# A minibinder for a Paenibacillaceae serine protease

The starting design was a 64-residue helical minibinder, and its target was a serine protease from Paenibacillaceae. All structures and outcomes here were computed; none was measured.

Target sequence: MSYFIISQDERFVHAVEPDGISRAVPRELLTLERIGEMDDWVLQFPIKEQQRLQGGLFVDFIQHPVTLWSDRLKSLLVRCSKKLKFQPVVLTDLKRLRQEPYWLMAAPEVHCLSNESEFHKDGSLKRPVIDERMAGLQPMMKVGGIREDLFIVSLGVAESILRRDFIGVRLTRIEGIYEENGGIA

Starting design: MNKKELKKIMKAFHNGPLDKKEYKKLFKKAIKIIKENGYDIDVKEDDADSWLDIYSELFEILEK

Computed backbone of the complex, before any changes:
């Protein structure tokens, strides 16, 4: 089965970044169990000062400093999986009088990397290998057991994303294996 | 419908692409399963995105 990493396309060097969101939104709340704690929060953040001065591009997928999904991308994802939960965030550029809706998201967290996966010496992911038994039939999931904010989508979800003109989204196919008991038979 | 047959249908959609005849057969089978489980679904066979709505419903049924 084919799986794809969805990531921010770093070739879009002027992609906006929210200012202050890391301090305001603890990463611990971005789980299916806890994201609802923010249901009554008002989440608005300016884009970074340099981008207010020079302008920035409101891409569909932001991962710096936290993961945000555009309203267009969120609208597709809700069709792909009923397991996802979202919290609204507004990004503002007051110099240009612009406000754009974005979303924080919680997805099922699955420890789906096989022991064949490779990591750099600093612990960052080098080469992901999906254990297909652990990934199951999930249309979309967050990879558990790693430091990165890594989201994986099925082939069909990836194809639906590619049929649209999303800005700043990258899809990278990952290798999969089927292991009995995680490589121990 | 047992979960083994449901998983087989879902894997066929997940592994795509399918030829048009095989897709049509699986589409009809999937719609039947969804309706037999008490859900209503309004999708078009010729819409490339219909399988998203189908797959998400089948996944919900699988987890029950």
């Amino acid at each position: 089965m084919s799986y794809f990493i969805i990531s921010q396309d770093e070739r879009f060097v002027h992609a906006v970044e929210p200012d202050g969101i890391s301090r305001a939104v603890p990463r611990e709340l971005l789980t299916l169990e806890r994201i609802g704690e923010m249901d009554d929060w008002v989440l608005q953040f300016p884009i970074k000062e340099q981008q207010r001065l020079q302008g920035g591009l409101f891409v569909d997928f932001i991962q710096h400093p936290v993961t945000l999904w555009s309203d267009r991308l969120k609208s597709l994802l809700v069709r792909c999986s009923k397991k996802l939960k979202f919290q609204p965030v507004v990004l503002t550029d007051l110099k240009r009088l612009r406000q754009e809706p974005y979303w924080l998201m919680a997805a099922p967290e699955v420890h789906c990397l096989s022991n064949e996966s490779e990591f750099h010496k600093d612990g960052s992911l080098k080469r992901p290998v999906i254990d297909e038994r652990m990934a199951g039939l999930q249309p979309m999931m967050k990879v558990g057991g790693i430091r990165e904010d890594l989201f994986i989508v099925s082939l069909g979800v990836a194809e639906s994303i590619l049929r649209r003109d999303f800005i700043g989204v990258r899809l990278t196919r990952i290798e999969g294996i089927y292991e009995e008991n995680g490589g121990i038979a | 419908m047992n979960k083994k047959e449901l998983k087989k249908i879902m894997k066929a959609f997940h592994n795509g692409p399918l030829d048009k005849k095989e897709y049509k057969k699986l589409f009809k089978k999937a719609i039947k399963i969804i309706k037999e489980n008490g859900y209503d679904i309004d999708v078009k066979e010729d819409d490339a995105d219909s399988w998203l709505d189908i797959y998400s419903e089948l996944f919900e049924i699988l987890e029950k």

Binder helix 1 lay against the target's N-terminus, Leu137 and Ser154. Helix 3 set Trp51, Leu52, Tyr55 and Phe59 against a largely nonpolar target surface, while its acidic residues paired with the target's Arg79, Lys82, Lys83, Arg163 and Arg164. Each mutant was compared with the baseline, the best design up to that point.

## Helix 1 and the acidic face of helix 3

In H14F/N15Y/G16A/E57K, the outgoing His14 had touched target Met1, Tyr3 and Ser154 and hydrogen-bonded to the Ser2 backbone. Binder Asn15 had grazed the target, Gly16 had made no steady contact, and Glu57 had paired with target Lys82. The mutant ranked far worse, with no reliable pose. Facing lysine with lysine may have contributed, as may the added bulk.

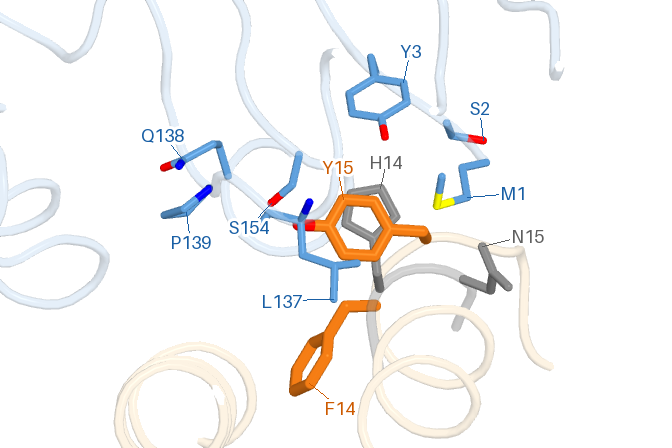
N15Y and H14F near target Met1, Tyr3 and Leu137, with old side chains gray, new ones orange and target residues blue. Each close-up shows one of several predicted models, with close polar atoms joined by dashes; some don't hold up in repeat predictions, and the text doesn't count them.

D49L/D53T removed two carboxylates. Asp49 had bonded to target Ser160, Arg163 and Arg164, and Asp53 to target Arg79. It scored far below the baseline and could not be placed confidently, plausibly because neither replacement could balance the arginines' charge.

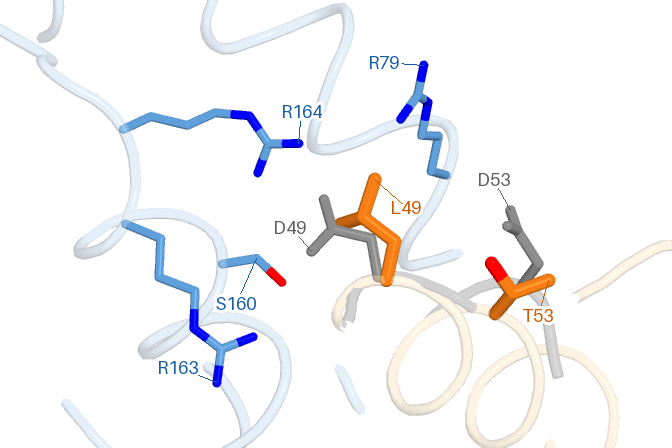
D49L and D53T beside target Arg79, Ser160, Arg163 and Arg164.

S50D/F59M changed a serine without steady contacts and a phenylalanine lying against target Lys83 and Leu137 through Pro139. The modelled interface improved, and both mutations were carried forward. Asp50 formed a salt bridge with target Arg79, while Met59 kept Leu137 and Gln138. Binder His14 also gained backbone partners at target Gln138 and Gly156, losing Ser2. The extra charge pair was a likely benefit, although its share was not isolated.

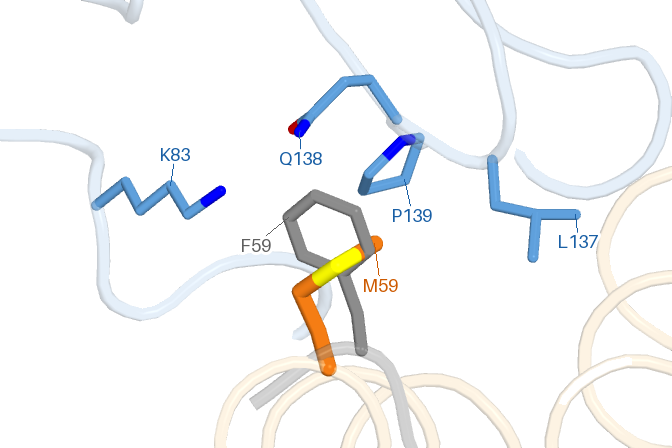
F59M with target Lys83, Leu137, Gln138 and Pro139.

H14F/E57L replaced that histidine and the glutamate paired with target Lys82. The result was inferior by the score. Phe14 retained the packing but lacked the hydrogen bonds, and Leu57 hardly reached Lys82. Losing these polar links could explain the decline.

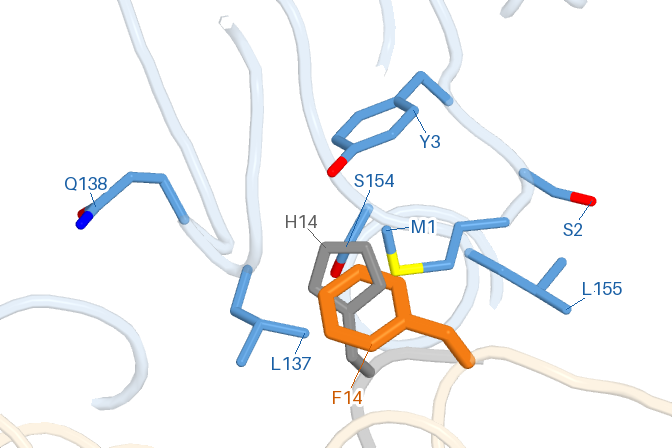
H14F among target Met1, Tyr3, Leu137 and Ser154.

## Helix 3 at the target's arginines and lysines

D49E/D53I lengthened the aspartate bridging target Arg163 and Arg164 and made Arg79's partner at position 53 nonpolar. This was computed to be highly unfavorable, and no dependable pose emerged. Keeping the charge at 49 was not enough: its reach may have mattered, or the lost acid at 53, or both.

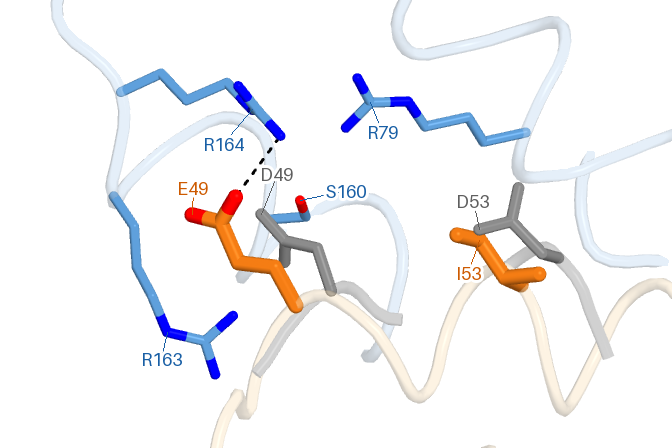
D49E and D53I facing target Arg79, Arg163 and Arg164.

N15S/D49P/D53H/E60K altered the same aspartates, along with Asn15, which touched target Met1, and Glu60, which touched target Lys82. The mutant ranked far worse and had no credible placement. Removing three acids and adding a lysine probably suited this basic surface poorly.

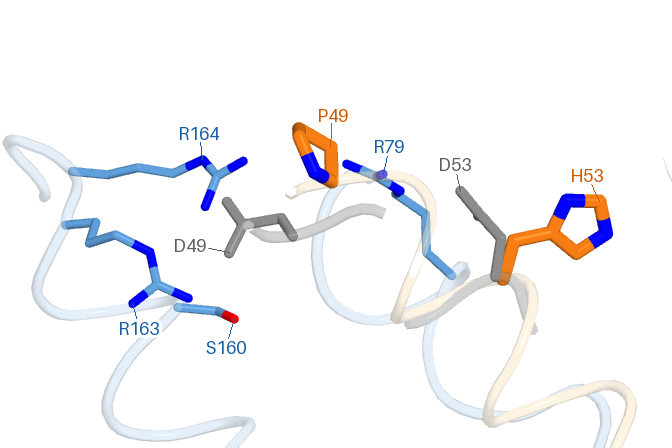
D49P and D53H, overlaid on the baseline pose, near target Arg79, Ser160, Arg163 and Arg164.

D50L/L52I exchanged the aspartate paired with target Arg79 and the leucine resting on target Leu76, Arg79 and Cys80. The modelled interface deteriorated sharply. Leu50 only brushed Arg79, and Ile52 traded Leu76 for Ser160. Both the missing salt bridge and isoleucine's different branching were plausible causes.

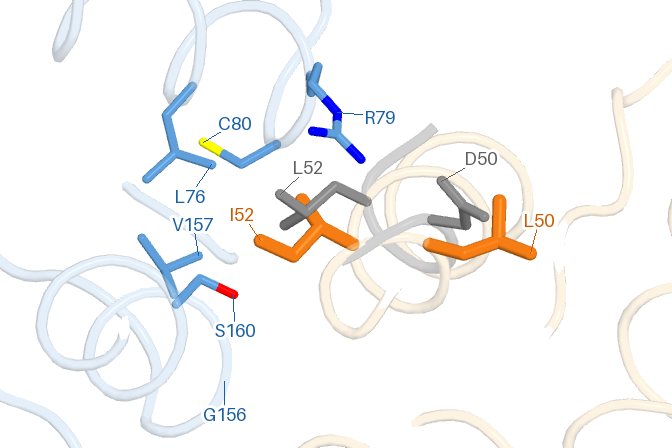
L52I and D50L with target Leu76, Arg79, Cys80 and Ser160.

E60Q/L62I made conservative substitutions at Glu60, which lay against target Lys82, and Leu62, which skimmed target Leu137. It scored far below the baseline. Gln60 still touched Lys82 and hydrogen-bonded to it, and Ile62 remained marginal. These contacts did not explain so large a drop.

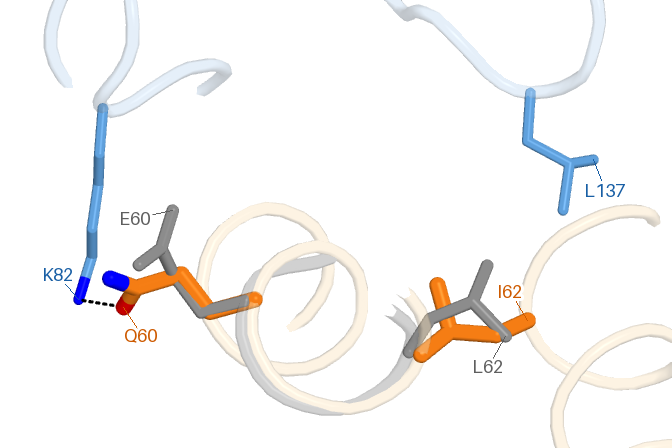
E60Q and L62I with target Lys82 and Leu137.

## Around position 14 and across to helix 3

H14L/D40E changed a loop aspartate with no steady target contact and the histidine nestled among target Met1, Tyr3, Leu137 and Ser154. The mutant was superior by the score and became the baseline. Leu14 gave up Tyr3 and the Gln138 hydrogen bond but reached Pro139, and its backbone bonded to target Ser154, Leu155 and Gly156. Glu40 still had no steady partner. Leucine's shape probably fitted this largely nonpolar site while letting the backbones meet.

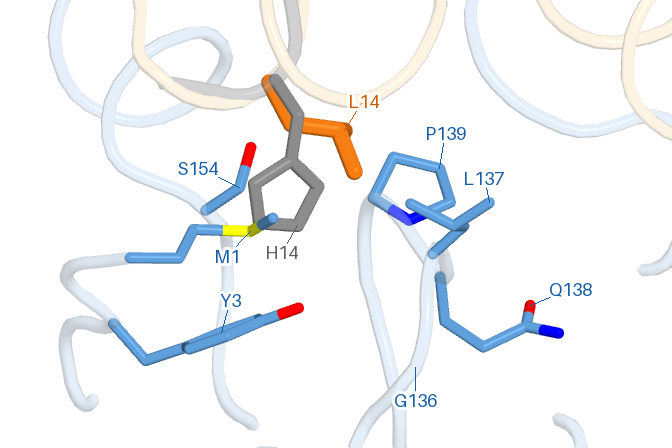
H14L among target Met1, Leu137, Pro139 and Ser154.

N15I/D49Y replaced an asparagine that lightly touched the target's N-terminus and the aspartate bound to target Ser160, Arg163 and Arg164. It ranked far worse, leaving the pose uncertain. A bulky, neutral tyrosine presumably could not stand in for the compact carboxylate.

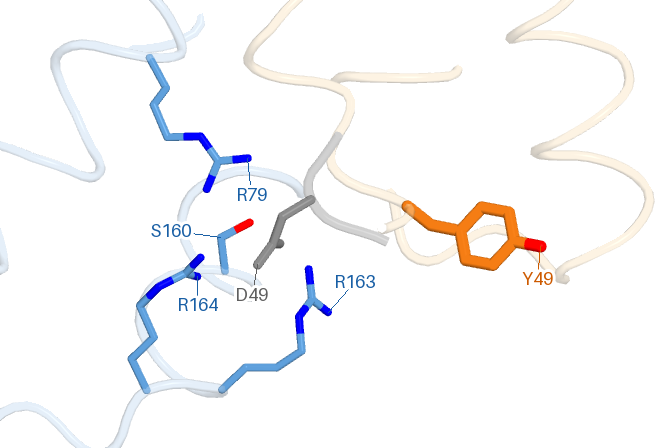
D49Y, overlaid on the baseline pose, beside target Ser160, Arg163 and Arg164.

L14K/D49E/L52Q/E63P changed Leu14 beside target Leu137, Asp49 at the arginine pair, Leu52 on target Arg79 and Cys80, and Glu63, the partner of target Lys83. The combination was computed to be strongly unfavorable and gave no trustworthy pose. Polar groups at two packing sites, a longer acid and a proline in a helix were all possible liabilities.

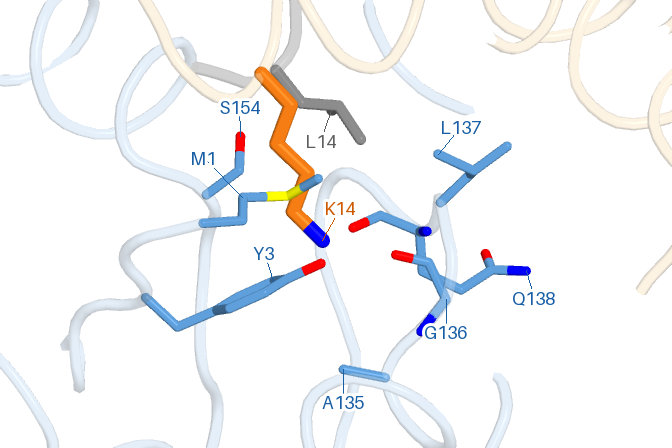
L14K, overlaid on the baseline pose, near target Met1, Leu137 and Ser154.

L14H/W51Y returned histidine to Leu14's site and replaced the tryptophan covering target Gly156 and Val157. The modelled interface deteriorated greatly. His14 lacked leucine's Pro139 contact and backbone bonds. Tyr51 lost Val157 but hydrogen-bonded to target Gly156, Ser160 and Arg163, suggesting that new polar contacts did not compensate for the lost fit.

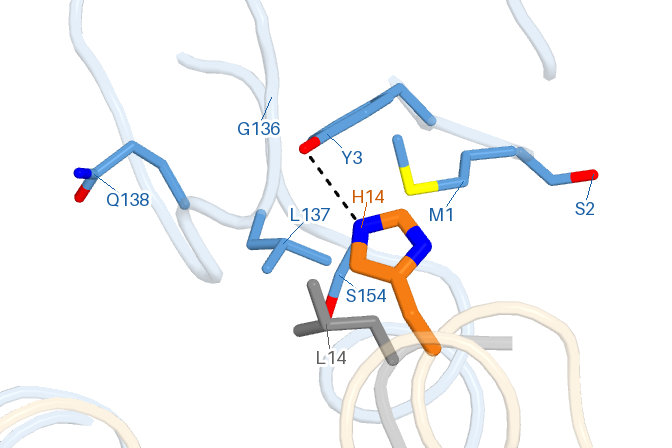
L14H with target Met1, Tyr3, Leu137 and Ser154.

L14I/Y55L altered two residues touching target Pro139, of which Tyr55 also hydrogen-bonded to the target's Leu137 backbone. The mutant was far inferior by the score, with no settled placement. Leucine at 55 could not supply that bond, and β-branching at 14 may have disturbed the close backbone approach.

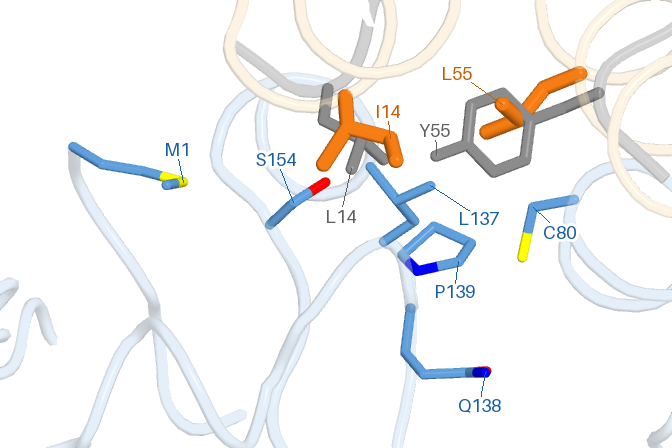
L14I and Y55L around target Leu137, Gln138 and Pro139.

## The rim near target Leu137 and Lys82

K7R/S56G changed a lysine resting on target Leu137 and a serine against target Lys82. It scored above the baseline and took its place. Arg7 kept the Leu137 contact, Gly56 only grazed target Cys80 and Lys82, and binder Glu60 gained packing against Lys82. Removing the serine side chain may have made room, but the contacts gave no clear reason.

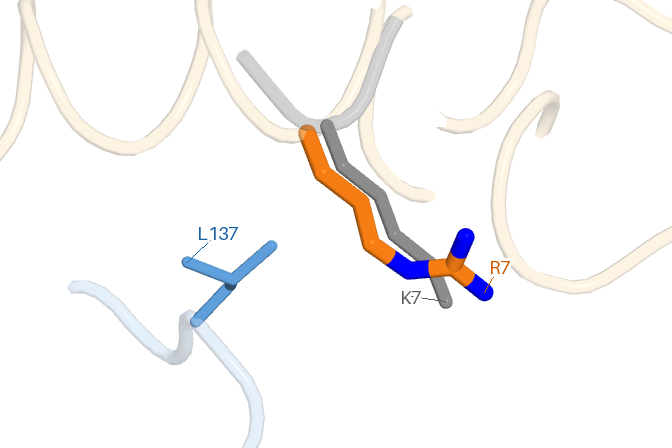
K7R beside target Leu137.

K4E/R7E/K44N/I54V replaced the arginine on target Leu137 and three residues without steady target contacts. The mutant ranked better, and all four mutations were kept. Only Glu7 among them touched the target steadily, again at Leu137. Elsewhere, binder Asp49 and Trp51 gained contacts with target Ser160 and Leu52 regained Leu76, while Glu60 lost a salt bridge to Lys82. A more negative binder may have complemented the basic site.

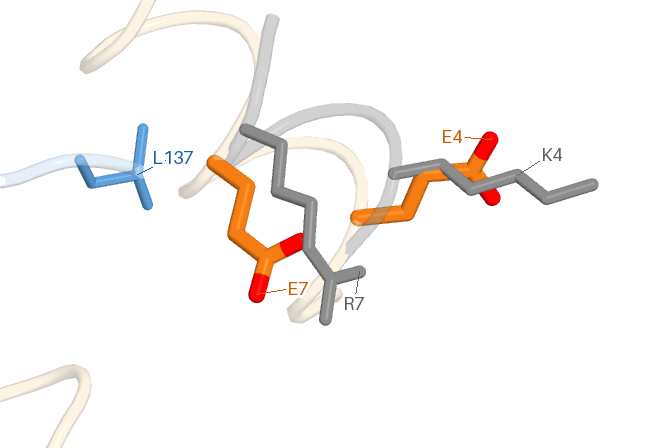
R7E and K4E, with target Leu137.

## What the target favors

That last mutant was the best overall, ranking far above the starting design with a confidently predicted interface. It carried K4E/K7E/H14L/D40E/K44N/S50D/I54V/S56G/F59M.

Final design: MNKEELEKIMKAFLNGPLDKKEYKKLFKKAIKIIKENGYEIDVNEDDADDWLDVYGELMEILEK

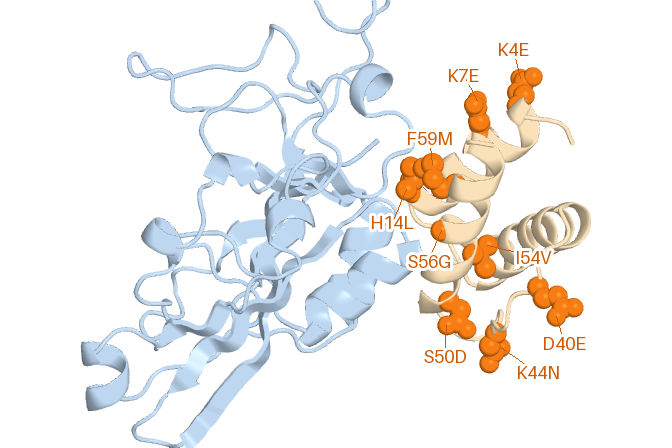
The final complex, with the target pale blue, the binder pale orange and side chains that differ from the start as orange spheres.

The predictions favored acidic residues facing the target's basic ones: binder Asp49 at Arg163 and Arg164, Asp50 and Asp53 at Arg79, and glutamates at 57, 60 and 63 along Lys82 and Lys83. Every mutant that replaced Asp49, even with glutamate, lost a confident pose, though each carried other mutations too.

For packing, they favored binder Leu14 against target Met1, Leu137, Pro139 and Ser154, with its backbone free to hydrogen-bond. Binder Trp51 covered target Gly156 and Val157, Leu52 met Leu76 and Cys80, and Tyr55 and Met59 engaged the Leu137 loop. Position 7 accepted long side chains of either charge, and position 56 accepted glycine.

Because mutations came in groups, single-position preferences remained inferences. On balance, the predictions argued against removing acids from helix 3, introducing β-branching at 14 or 52, and shrinking the aromatics at 51 or 55.